User: The target is a bacterial Knr4/Smi1-like domain-containing protein, possibly just one domain of it, and the binder is a nanobody.

Target: MPFPINEKYILDTEEKLGATFPAAFRAKMMADNGGAVETSSDVWELYPFFDTSDKKRLKRTCNDILRETASSKEWNGFPANAVAIGANGCGDRLVLLLNEDGSTLRNEVFWWDHEIGDLEKVADDFAELESID

Starting nanobody: EVQLVESGGGLVKPGGSLRLSCAASGFPVRRYNLAWFRQAPGKEREFVSAITPAGLTAYADSVKGRFTISRDNAKNSLYLQMNSLRAEDTAVYYCAAGKFTGGELPPDYWGQGTLVTVSS

Where is the site?

Advisor: It centres on a target helix and loop spanning Glu14 to Thr20, the stretch from Ala80 to Val83, and a loop from Leu98 to Thr104. Numbering is sequential along each chain, with no antibody scheme. All structures and binding effects here are inferred by computation rather than measured.

User: The first candidate is T52L in CDR2. Thr52 hydrogen-bonds to the backbone of target Leu17 and rests against Gly18. What happens?

Advisor: The modelled interaction gets stronger, making this the running best. Leu52 gives up the hydrogen bond but touches target Leu17, Gly18, Leu98 and Gly102. The larger nonpolar side chain probably helps by bridging two parts of the site.

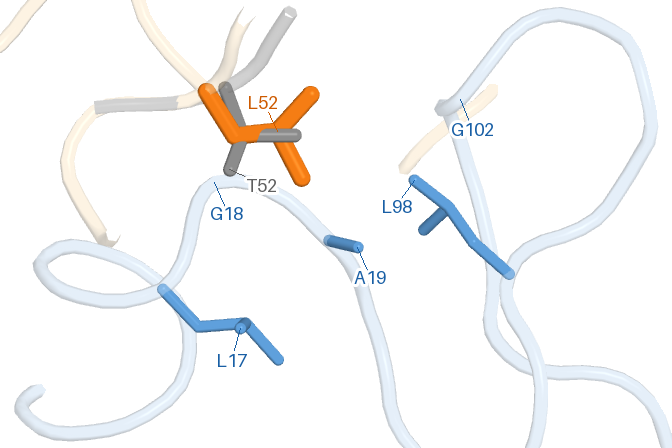
T52L is shown near target Leu17, Gly18 and Leu98, with the old side chain gray, the new one orange and target residues blue. These views use one predicted model apiece and draw its polar contacts as dashes; a bond that most other predictions lack is treated as absent in the text.

User: What about A58K? Ala58, in CDR2, only grazes the target loop from Leu98 to Gly102.

Advisor: It scores far below the running best, and no reliable pose emerges. Although target Glu100 and Asp101 offer opposite charges, lysine may be hard to accommodate so close to the loop.

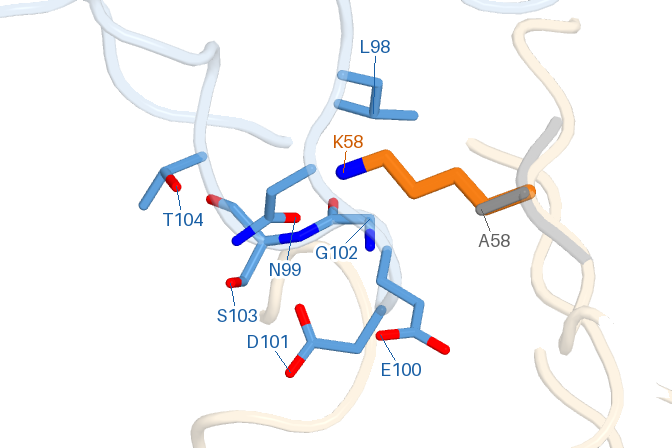
A58K is laid onto the earlier pose beside target Leu98 to Thr104.

User: And L52T/A58N? Leu52 touches target Leu17, Gly18, Leu98 and Gly102, while Ala58 skims the loop.

Advisor: Computed binding goes down sharply, with no dependable pose. Restoring threonine presumably loses the nonpolar bridge, but the starting design docks with Thr52, so polar Asn58 may contribute too.

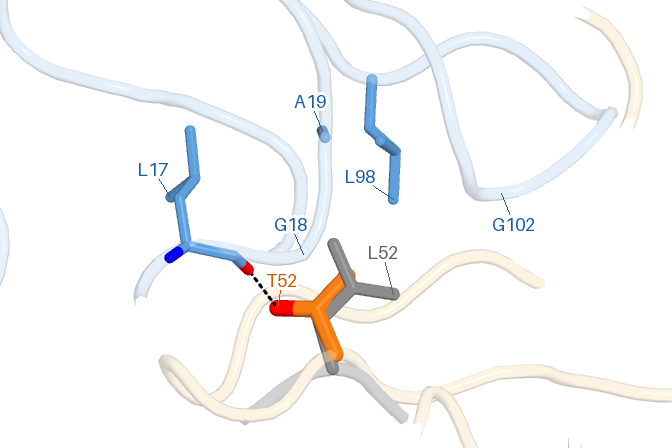
L52T is shown with target Leu17, Gly18 and Leu98.

User: L52E/Y59R changes that same leucine and CDR2's Tyr59, which brushes target Glu100. How does it fare?

Advisor: The modelled interaction gets much weaker, and the binder's placement is uncertain. Burying a charge between target Leu17 and Leu98 is probably costly, though the two changes are not separated.

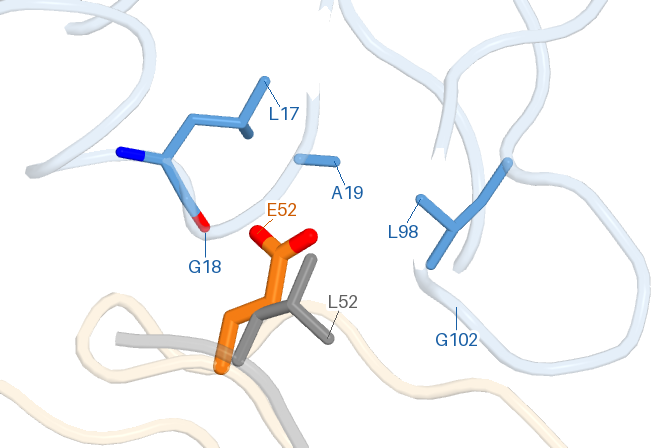
L52E is overlaid on the earlier pose near target Leu17 and Leu98.

User: In CDR2, Thr57 shares a backbone hydrogen bond with target Ala80. What does T57F do?

Advisor: It scores below the running best. Phe57 keeps the bond and adds packing against target Ala80, so the contacts do not explain the decline.

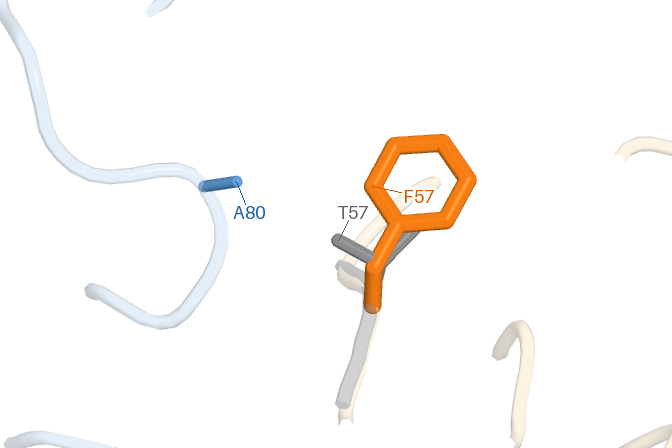
T57F is shown beside target Ala80.

User: Next is N33T/F100Y/G102R/P106I. CDR1's Asn33 hydrogen-bonds to the backbone of target Gly18. In CDR3, Phe100 covers target Glu14, Glu15 and Gly18 to Thr20, Gly102 grazes target Thr20, and Pro106 has no stable contact. What is the result?

Advisor: Computed binding goes up, and all four changes join Leu52 in the running best. Thr33 loses the hydrogen bond, Tyr100 covers the same patch, and neither Arg102 nor Ile106 holds a steady contact. Tyrosine may suit that partly polar surface, but no single change can take the credit.

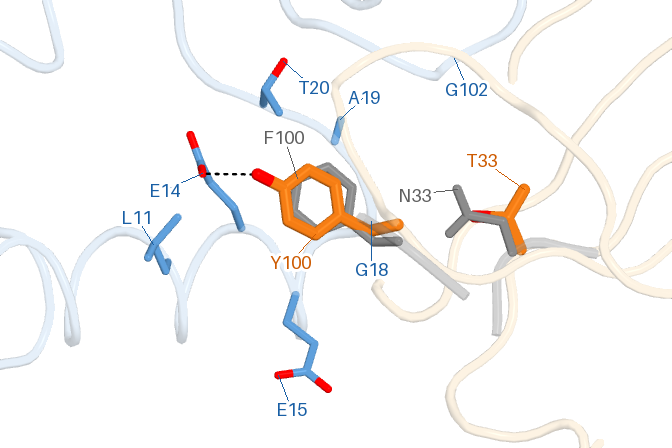
F100Y and N33T are shown with target Glu14, Glu15 and Gly18 to Thr20.

User: How about L56K? Leu56, in CDR2, lies against target Leu17, Asn81 and Leu98.

Advisor: This candidate scores far below the running best and has no reliable pose. The two target leucines probably need a closely fitting nonpolar partner, which lysine is not.

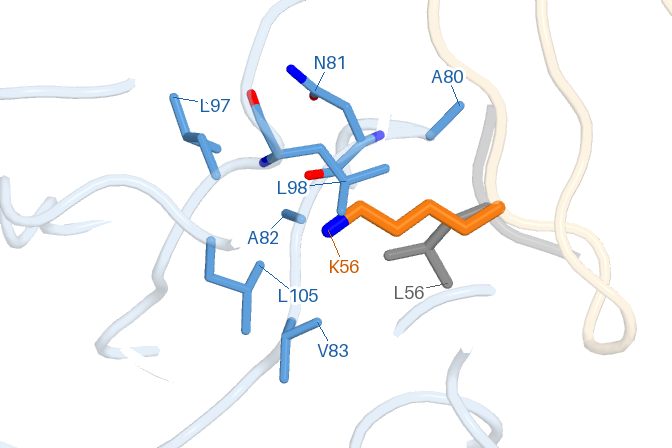
L56K is placed on the earlier pose near target Ala80 to Val83 and Leu98.

User: Consider V29L/R31T/L52G/T101R. Leu52 bridges target Leu17 and Leu98, while CDR1's Val29 and Arg31 and CDR3's Thr101 make no lasting contact. What follows?

Advisor: Computed binding goes down steeply, leaving the pose unresolved. Removing the Leu52 side chain is the likeliest cause, although the other changes could matter.

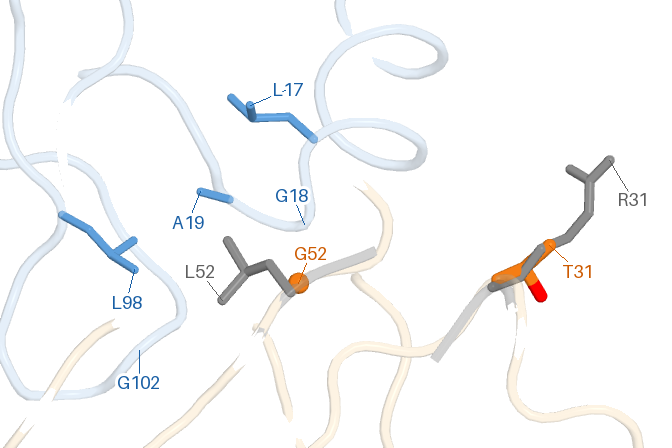
L52G and R31T are shown with target Leu17, Gly18 and Leu98.

User: What of L56F/Y59V? Leu56 meets target Leu17, Asn81 and Leu98, and Tyr59 just reaches target Glu100.

Advisor: The modelled interaction gets far weaker, with no trustworthy pose. Phenylalanine is nonpolar, so shape may matter as well as polarity at position 56, though losing Tyr59 could also be responsible.

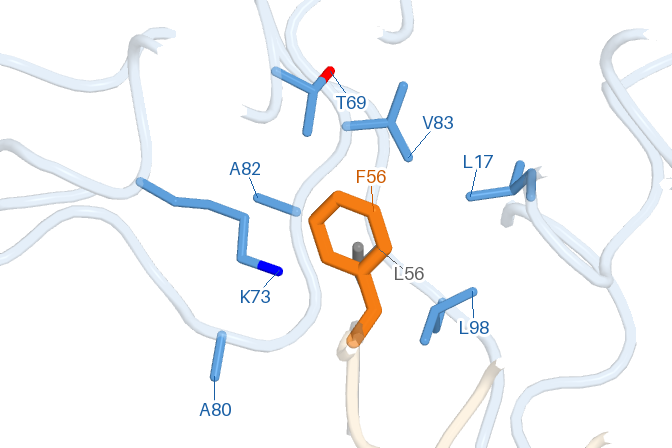
L56F is laid onto the earlier pose near target Leu17, Val83 and Leu98.

User: L34S/T101R changes Leu34 in CDR1 and Thr101 in CDR3, neither in steady contact with the target. Does it matter?

Advisor: It scores above the running best and replaces it. Neither new residue holds a contact, but hydrogen bonds appear from binder Tyr100 and Gly103 to target Thr20, and from binder Asp61 to target Glu100. Gly103 loses its bond to target Ser103, and Tyr100 its packing on target Thr20. The benefit may come indirectly, through loop positioning.

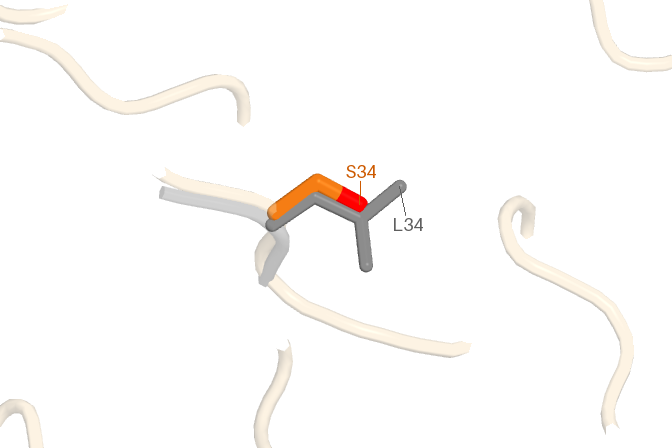
L34S is shown, with no target residue near enough to draw.

User: And T57W/Y59M? Thr57 has its backbone bond to target Ala80, and Tyr59 brushes target Glu100.

Advisor: Computed binding goes down a long way. Trp57 keeps the bond and leans on target Ala80, while Met59 still grazes target Glu100. Elsewhere, both hydrogen bonds to target Thr20 disappear. Together with T57F, this suggests that aromatics suit position 57 poorly, though Met59 may share the blame.

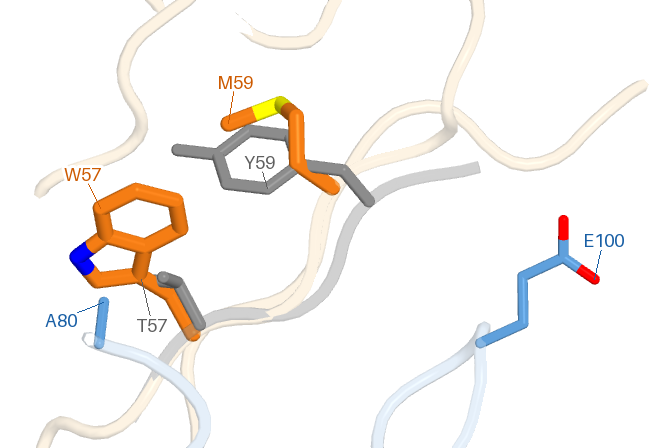
T57W and Y59M are shown with target Ala80 and Glu100.

User: In CDR3, Tyr100 covers target Glu14, Glu15, Gly18 and Ala19, and both it and Gly103 hydrogen-bond to target Thr20. What does Y100E/G103E give?

Advisor: A much weaker modelled interaction, without a settled pose. Losing the ring and bringing negative charge toward two target glutamates are both plausible causes.

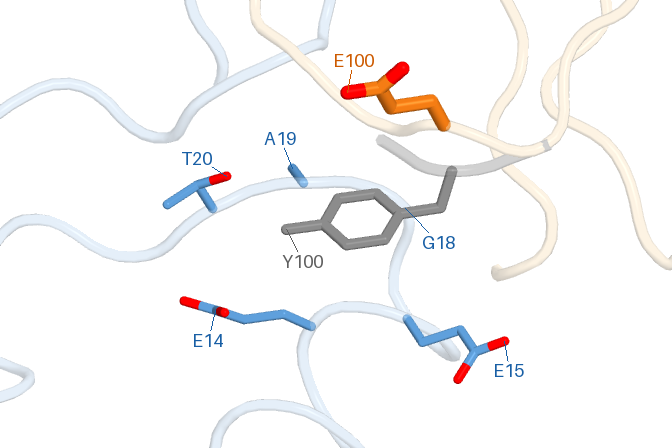
Y100E is overlaid on the earlier pose near target Glu14, Glu15 and Thr20.

User: What about G103D alone, at the glycine whose backbone bonds to target Thr20?

Advisor: It scores below the running best. The Asp103 backbone bonds to target Ser103 instead, and Tyr100 loses its bond to target Thr20. An acidic side chain here may disturb the arrangement that glycine allows.

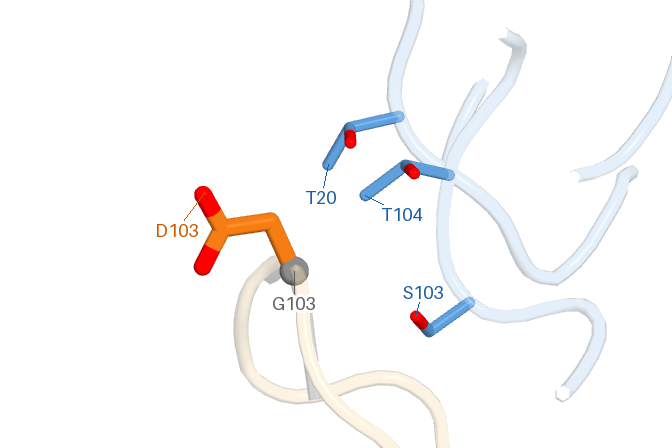
G103D is shown with target Thr20, Ser103 and Thr104.

User: G98S/E104T is also in CDR3. Gly98 has no regular contact, and Glu104 skims target Ser103. How does it compare?

Advisor: The modelled interaction gets stronger, and both changes carry forward. Contacts at these positions stay as they were, and binder Asp61 loses its bond to target Glu100, so contacts do not explain the gain. Removing negative charge near an acidic target loop might help.

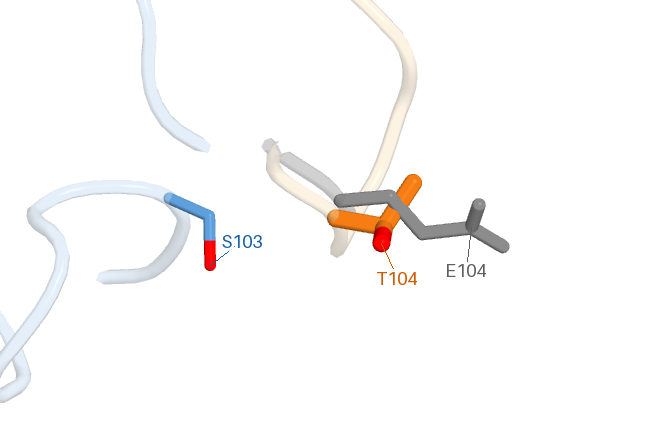
E104T is shown beside target Ser103.

User: Ala58 and CDR3's Leu105 both rest on target Asp101. What happens with A58M/L105N?

Advisor: Computed binding goes down. Met58 reaches target Leu98, Glu100 and Gly102, and Asn105 bonds to the backbone of target Asp101. However, binder Leu52 loses target Leu17 and Gly102, and framework Phe47 loses target Asp101. The new contacts may displace more useful ones.

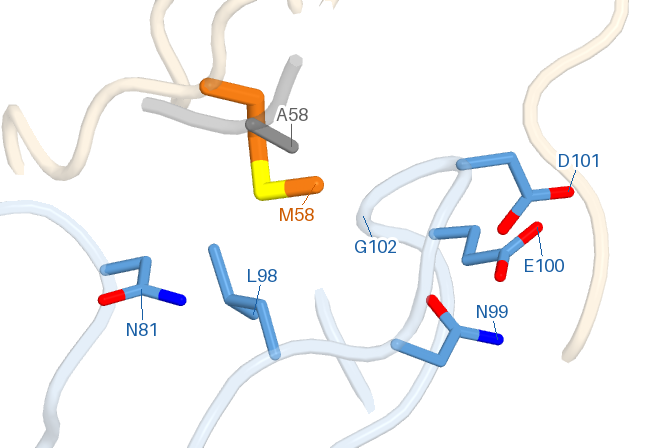
A58M is shown with target Asn81 and Leu98 to Gly102.

User: And A58G/L105F, at those same two contacts with target Asp101?

Advisor: That scores far below the running best. Phe105 still touches target Asp101, but Gly58 has no stable contact. The missing methyl group, a looser backbone or the bulkier ring could each contribute.

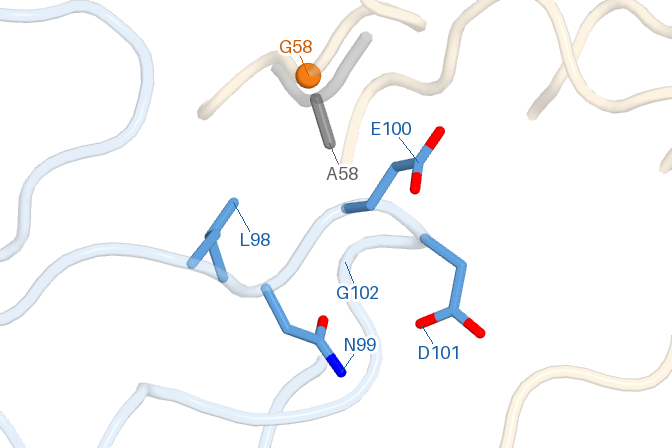
A58G is shown beside target Leu98 to Gly102.

User: What about G55S/A58V? The backbone of CDR2's Gly55 bonds to target Lys73, and Ala58 rests on target Asp101.

Advisor: Computed binding is essentially unchanged, so the running best stays. Ser55 keeps the bond, and Val58 touches target Leu98, Asp101 and Gly102. These modest enlargements seem tolerated, without a net benefit.

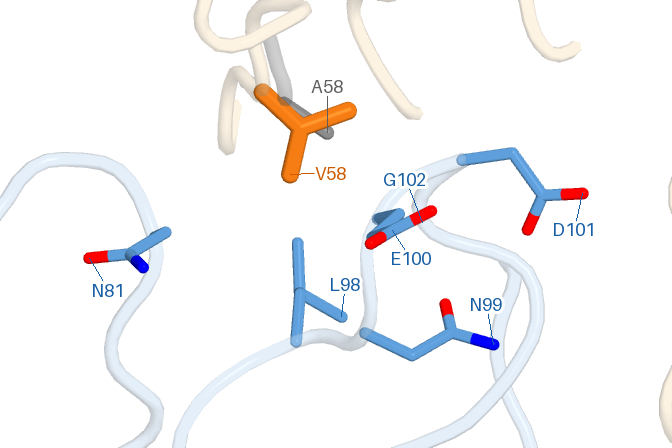
A58V is shown with target Leu98, Asp101 and Gly102.

User: Which design is best overall, and what does this target want?

Advisor: The best combines T52L, N33T/F100Y/G102R/P106I, L34S/T101R and G98S/E104T. It scores far above the start, with a confidently predicted interface.

Final sequence: EVQLVESGGGLVKPGGSLRLSCAASGFPVRRYTSAWFRQAPGKEREFVSAILPAGLTAYADSVKGRFTISRDNAKNSLYLQMNSLRAEDTAVYYCAASKYRRGTLIPDYWGQGTLVTVSS

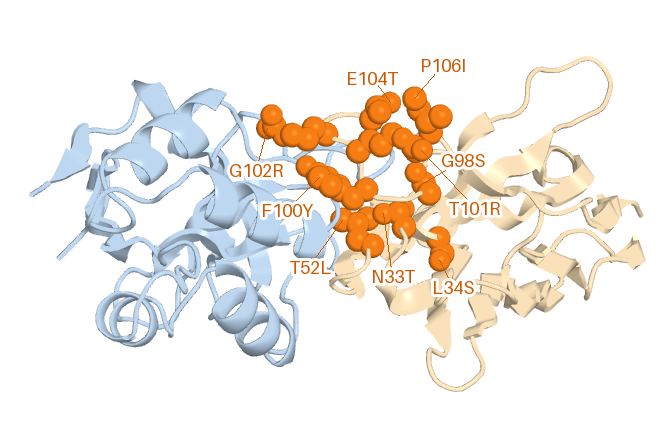
The final complex is shown with the target pale blue, the binder pale orange and side chains that differ from the start as orange spheres.

The predictions favor leucines at binder positions 52 and 56, against target Leu17 and Leu98. Around them, CDR2 supplies backbone hydrogen bonds: Ala54 to target Lys16 and Leu17, Gly55 to target Lys73, and Thr57 to target Ala80. Position 58 suits a small nonpolar side chain, alanine or valine, which joins Phe47 and Leu105 against target Asp101.

In CDR3, they favor an aromatic at position 100 over the end of the target helix, and glycine at 103. In the final model, Arg102 also touches target Leu11 and forms a salt bridge with target Glu14, though it lies near the like charge of target Arg26.

The predictions argue against charge at 52, 56 or 58, glycine at 52 or 58, aromatics at 56 or 57, and acidic residues at 100 or 103, although several of these warnings rest on changes made together.